Designing a minibinder against a bacterial TOBE domain protein

The target is a bacterial TOBE domain protein.

Target sequence: MISGSVTRQGIYADKKDICELYIDKDCSHYLPHEHGKKKIININIGTKTYEAGVHETKEGVVWISSVLYERNQKKVKARLVDALAAIGLRKGDPVKIKLNNDGIFSVVR

Starting binder sequence: GDYYEDLTLDEARERYLDAREEYYVLLAELAKSGSQRDRYFAEDARLGMEFAERVYERKKAAA

A model of the two together, with the target as the first chain:
Amino acid sequence: MISGSVTRQGIYADKKDICELYIDKDCSHYLPHEHGKKKIININIGTKTYEAGVHETKEGVVWISSVLYERNQKKVKARLVDALAAIGLRKGDPVKIKLNNDGIFSVVR
Amino acid sequence: GDYYEDLTLDEARERYLDAREEYYVLLAELAKSGSQRDRYFAEDARLGMEFAERVYERKKAAA
């Protein structure tokens, strides 16, 4: 089980928080990460599966980007804050992520 | 497969523009905080944007 938290970097024009997922340092090895290159995972949040970017800072902090793309033919852009809100998660909340047998991650409560 | 190599030209452009916006957001946060932590976030986002830009430019040249 991968632990992390919903954090904020700024505010969108509609006044919603720009949210990311910070990954606890002892869990960062469970995600693909590379400093300077956004690695891509597939992640289930609620009823949808997304392509999500995984960042790594120079000091080794791993975090998931605020921008998602629905994993379908259209790859519709989505905001992480909206995806998390659909399952009741908001800024400041702890989050759990599991890696499923098919290689797709899932946000769990 | 390689996620970036499989992108269409339009998708690569979108990824670059979105990475650029992400970088600008982090620059704004850095301007407010001045913190070393935010410098590291902005640096990572900048490098990620530059990588996405190279992917986009490569696909554009091949089109």

All structures and all shifts in binding described here are computed predictions, not measurements.

The first mutant, p.Leu26Lys, ranks better than the starting design. In the binder's first helix, Leu26 rests against target Gln9 and Trp63. Lysine keeps the Trp63 contact and adds a hydrogen bond to Gln9 and a salt bridge to target Glu20. A long chain with a charged tip probably suits this mix of aromatic and polar surface. This mutant becomes the running best.

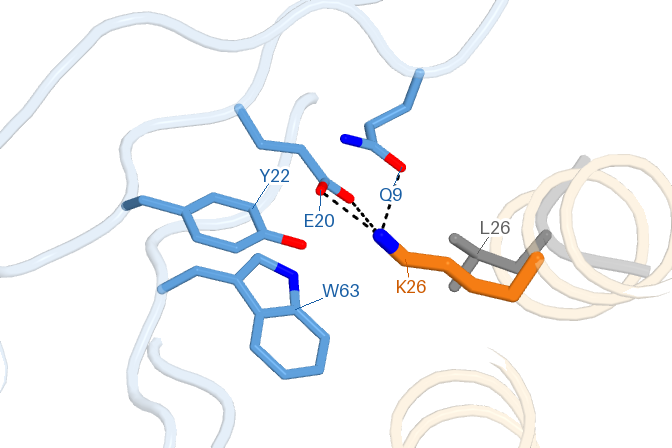
Close-up of p.Leu26Lys with target Gln9, Glu20, Tyr22 and Trp63, showing the old side chain in gray, the new one in orange and target residues in blue. In every panel, a dashed line is a polar contact in that particular model; the text counts only contacts that most of the models share.

With p.Tyr3Trp/p.Tyr40Asn, predicted affinity decreases sharply from the running best. Tyr3, in the binder's N-terminal loop, lies against target Ile40 and hydrogen-bonds to Glu51. Tryptophan trades Glu51 for the backbone of target Lys38, and neighboring binder Tyr4 loses its contacts. In the second helix, Asn40 still meets target Lys58 and Glu59 and gains a hydrogen bond to the latter. Neither change is kept.

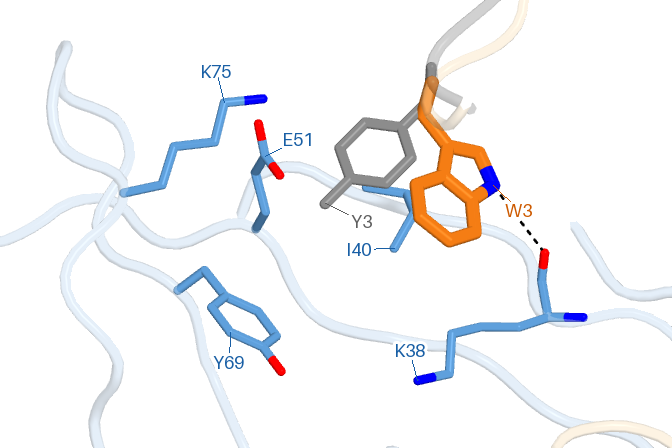
The p.Tyr3Trp change near target Lys38, Ile40 and Glu51.

The pair p.Asp6Gly/p.Glu29Arg is expected to help. Loop position 6 has no lasting contact with the target as either residue. In the first helix, Glu29 only touches target Gln9, whereas arginine also hydrogen-bonds to it. That bond is a plausible source of the gain, but the two changes are not tested apart. Both join the running best.

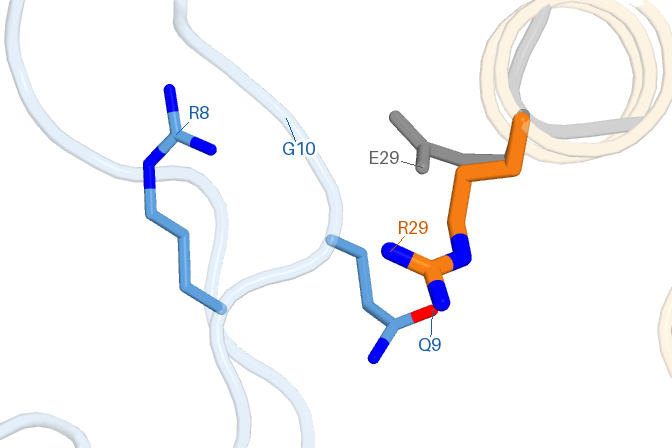
The p.Glu29Arg change beside target Arg8, Gln9 and Gly10.

The mutant p.Tyr3Met/p.Tyr40Lys ranks far worse than the running best. Met3 still reaches target Ile40 but has no hydroxyl to offer Glu51, and binder Tyr4 again comes away from the target. Lys40 forms a salt bridge with target Glu59 while giving up Lys58. The disturbed loop may be the problem, though either change could contribute, and both are dropped.

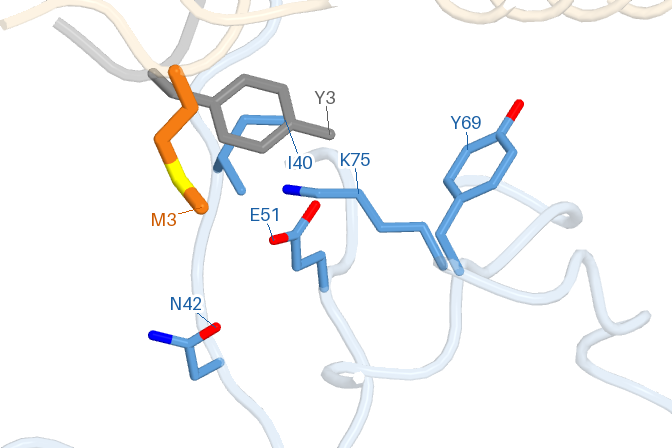
The p.Tyr3Met change near target Ile40 and Glu51.

Predicted affinity falls steeply for p.Lys26Arg/p.Asp44Leu, which is discarded. Asp44, in the binder's second helix, hydrogen-bonds to target Trp63 and to the backbone of Gly36 and Glu56. A leucine side chain can make none of these bonds, while arginine preserves the charge that pairs Lys26 with target Glu20. Position 44 is therefore the likelier culprit, but the mutant yields no reliable model of the complex to check.

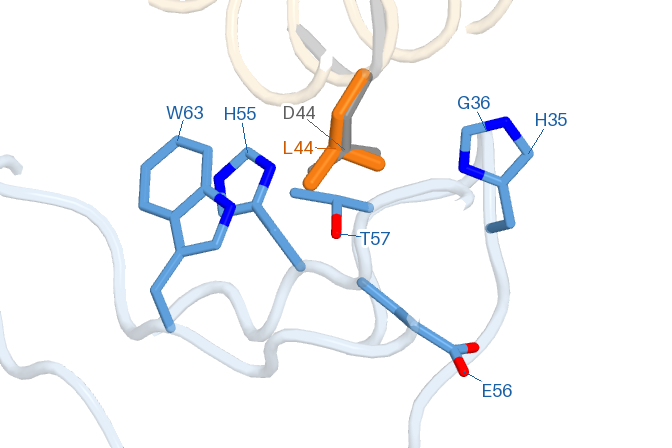
The p.Asp44Leu change, overlaid on the earlier design's pose, with target Gly36, Glu56 and Trp63.

Combining p.Asp18Leu/p.Asp44Gln is expected to hurt badly. Asp18, in the first helix, hydrogen-bonds to target Tyr69 and forms a salt bridge with Lys77, neither of which leucine can do. Gln44 remains polar but is longer than aspartate and uncharged. With the placement of this mutant uncertain, the loss cannot be divided between the changes, and both aspartates stay.

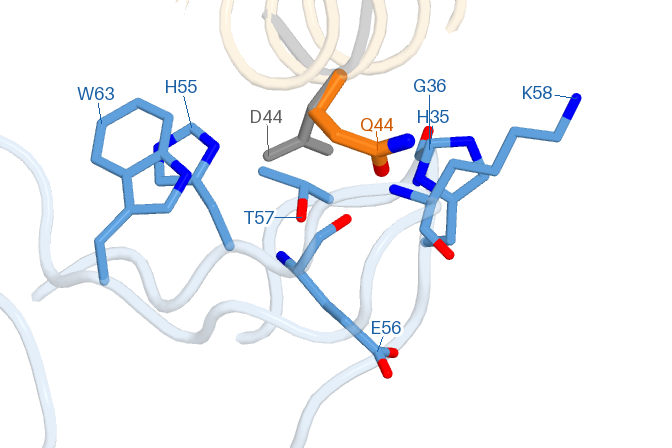
The p.Asp44Gln change, overlaid on the earlier design's pose, with target His35, Gly36, Glu56 and Trp63.

On its own, p.Tyr3Trp ranks far worse and is rejected. Tryptophan again bonds to the backbone of target Lys38 in place of Glu51, binder Tyr4 loses its hold on Lys37 and Lys38, and binder Glu11 leaves target Lys75. The larger ring seems to take over Tyr4's backbone partner. This change is thus enough for a large loss without p.Tyr40Asn.

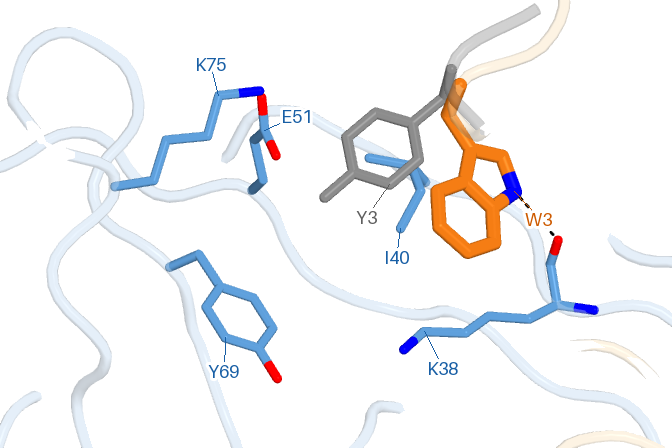
The p.Tyr3Trp change with target Lys38, Ile40, Glu51 and Lys75.

The change p.Tyr40Trp leaves predicted affinity about level. Binder Tyr40 lies against the target loop residues Lys58 and Glu59, while tryptophan touches only Glu59. The site appears to tolerate a bigger aromatic ring without rewarding it, so the running best keeps tyrosine.

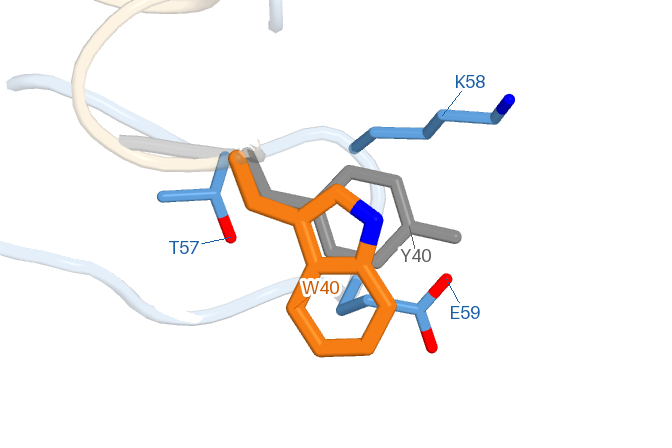
The p.Tyr40Trp change beside target Thr57, Lys58 and Glu59.

A large decrease in predicted affinity follows p.Glu22Tyr. From the first helix, binder Glu22 forms a salt bridge with target Lys38, hydrogen-bonds to His55 and Ser65, and touches Trp63. Tyrosine removes a like charge near target Glu20, but probably cannot replace a carboxylate serving three polar partners. No dependable binding arrangement emerges, and Glu22 stays.

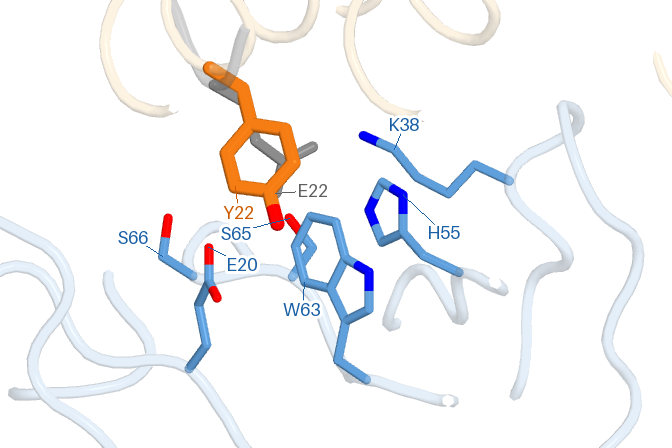
The p.Glu22Tyr change, overlaid on the earlier design's pose, among target Glu20, Lys38, His55 and Ser65.

The mutant p.Tyr4Leu ranks worse and is set aside. Binder Tyr4 leans on target Lys37 and hydrogen-bonds to the backbone of Lys38, whereas leucine makes no steady contact. The salt bridges from binder Arg15 to Glu51 and from binder Glu22 to Lys38 also disappear, suggesting that the loop helps seat the first helix.

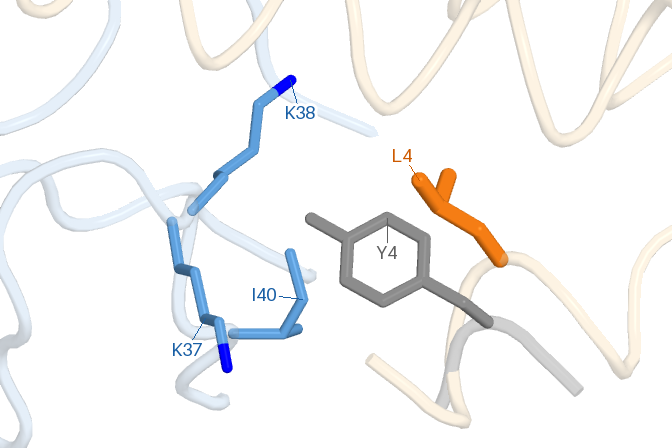
The p.Tyr4Leu change near target Lys37, Lys38 and Ile40.

At the same position, p.Tyr4Ser is expected to hurt a great deal. Serine has a hydroxyl but is apparently too short to reach the target, and binder Tyr3 loses Glu51 as well. Taken with the leucine result, this suggests that the site needs tyrosine's combination of reach, ring and hydroxyl. Tyr4 is retained.

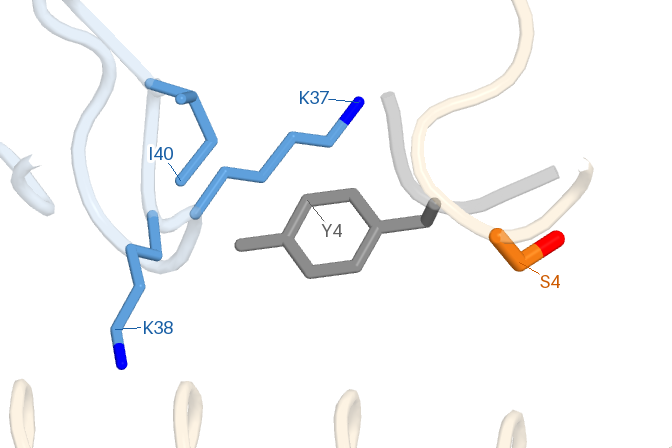
The p.Tyr4Ser change near target Lys37, Lys38 and Ile40.

The double mutant p.Arg15Phe/p.Leu47Tyr ranks far below the running best. In the first helix, Phe15 keeps arginine's contact with target Tyr69 and removes a like charge near Lys75, but forfeits the salt bridge to Glu51. In the second helix, Tyr47 covers target His35 and Gly36 as leucine does. The lost bridge is the more obvious cost, although the extra bulk at 47 may also matter. Neither change is adopted.

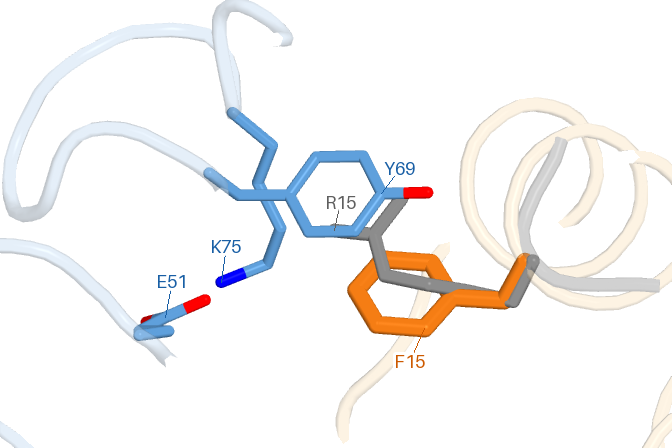
The p.Arg15Phe change with target Glu51, Tyr69 and Lys75.

For p.Asp2Trp/p.Tyr4Asp, predicted affinity decreases greatly. Trp2 reaches target Lys38 and Ile40 from a loop position that had no regular contact. Asp4, however, fails to engage the target despite the nearby lysines, and binder Tyr3 parts from Glu51. The pattern resembles p.Tyr4Ser, so the new packing probably cannot make up for Tyr4. The pair is dropped.

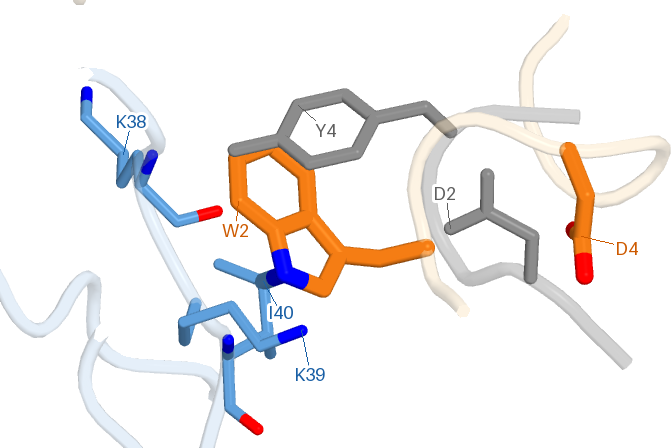
The p.Asp2Trp/p.Tyr4Asp changes near target Lys38, Lys39 and Ile40, with the old binder overlaid on the new pose.

Together, p.Glu22Leu/p.Phe41Trp are expected to hurt severely. Leucine removes the polar bonding of binder Glu22. Phe41, in the second helix, sits among target Tyr22, Thr57, Val61 and Trp63, where tryptophan may be too large. The model cannot place this mutant with confidence, so both explanations are tentative, and the running best stands.

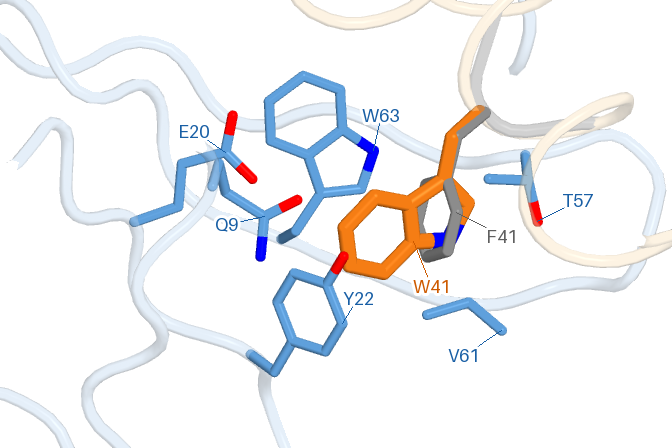
The p.Phe41Trp change, overlaid on the earlier design's pose, with target Tyr22, Thr57, Val61 and Trp63.

The mutant p.Glu43Asn/p.Asp44Leu ranks much worse and is not kept. Binder Glu43 only grazes target His35 and Lys58, while Leu44 again removes the hydrogen bonds of Asp44. No trustworthy pose results. Every mutant lacking Asp44 behaves this way, which points to that residue, though each also carries another change.

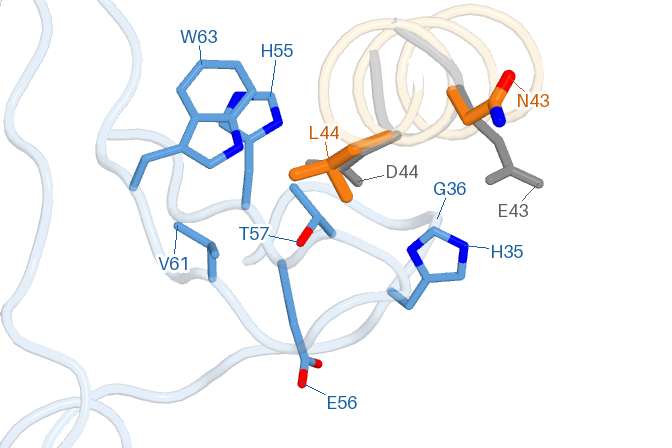
The p.Glu43Asn/p.Asp44Leu changes, overlaid on the earlier design's pose, near target His35, Gly36, Glu56 and Trp63.

With p.Ala45Leu, predicted affinity increases. Ala45, in the second helix, makes no consistent contact, but leucine extends to the rings of target His55 and Trp63, probably filling unused space. Next door, binder Asp44 exchanges its hydrogen bond to Trp63 for one to His35, and binder Tyr40 gains a contact with target Thr57. The change enters the running best.

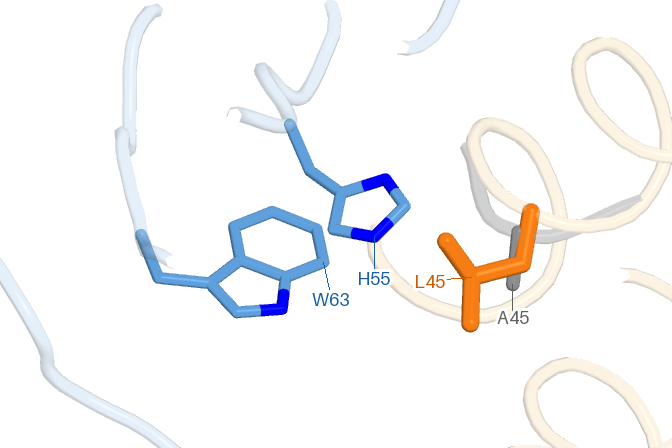
The p.Ala45Leu change beside target His55 and Trp63.

The change p.Asp18Ile is expected to hurt considerably and is rejected. Isoleucine can neither hydrogen-bond to target Tyr69 nor pair with Lys77, and the mutant has no convincing docked position. As a single change, it supports the view that losing Asp18 contributes to the earlier result with leucine there.

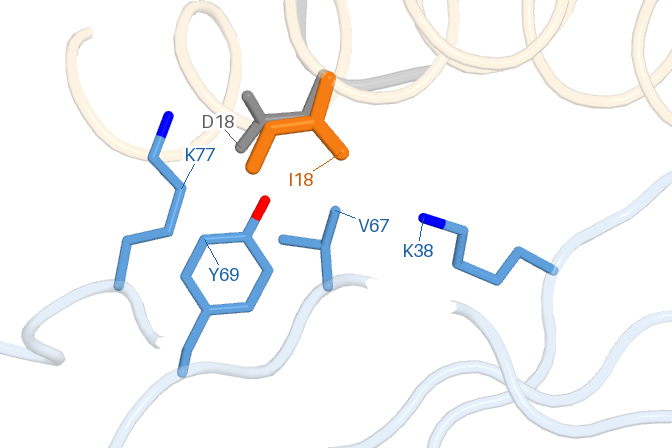
The p.Asp18Ile change, overlaid on the earlier design's pose, near target Tyr69 and Lys77.

The best design overall carries p.Asp6Gly/p.Leu26Lys/p.Glu29Arg/p.Ala45Leu. It ranks far better than the starting design, and its interface is predicted with confidence.

Final binder sequence: GDYYEGLTLDEARERYLDAREEYYVKLARLAKSGSQRDRYFAEDLRLGMEFAERVYERKKAAA

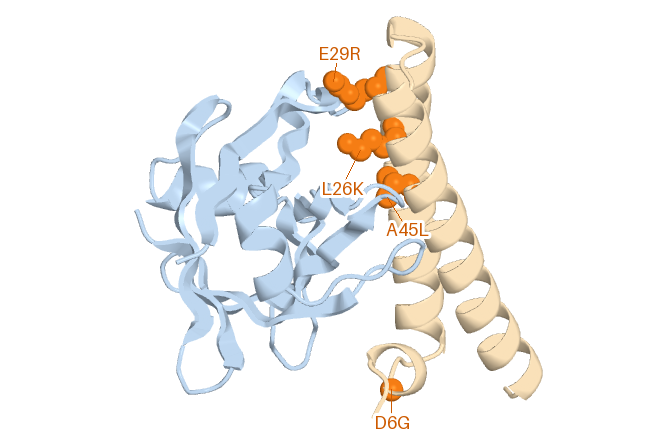
The final complex, with the target in pale blue, the binder in pale orange and side chains that differ from the start as orange spheres.

Against this target, the predictions favor a binder with well-matched polar groups around a compact hydrophobic patch. In the first helix, they favor acids at 18, for target Tyr69 and Lys77, and at 22, for Lys38, His55 and Ser65. Lysine suits 26, facing Gln9 and Glu20. With less direct evidence, arginine suits 15, facing Glu51, and 29, facing Gln9. The second helix supplies Phe41 and Leu45 around target Trp63, with Asp44 bonding to His35 and the Gly36 backbone, while position 40 accepts either tyrosine or tryptophan. The N-terminal loop is best served by tyrosines at both 3 and 4, which hold target Ile40 and Glu51 and the Lys37–Lys38 segment respectively.

The predictions argue against replacing either loop tyrosine, or putting hydrophobic side chains in place of the acids at 18, 22 and probably 44. Added hydrophobic bulk is favored at 45, where it reaches the target's aromatic rings without removing a polar side chain.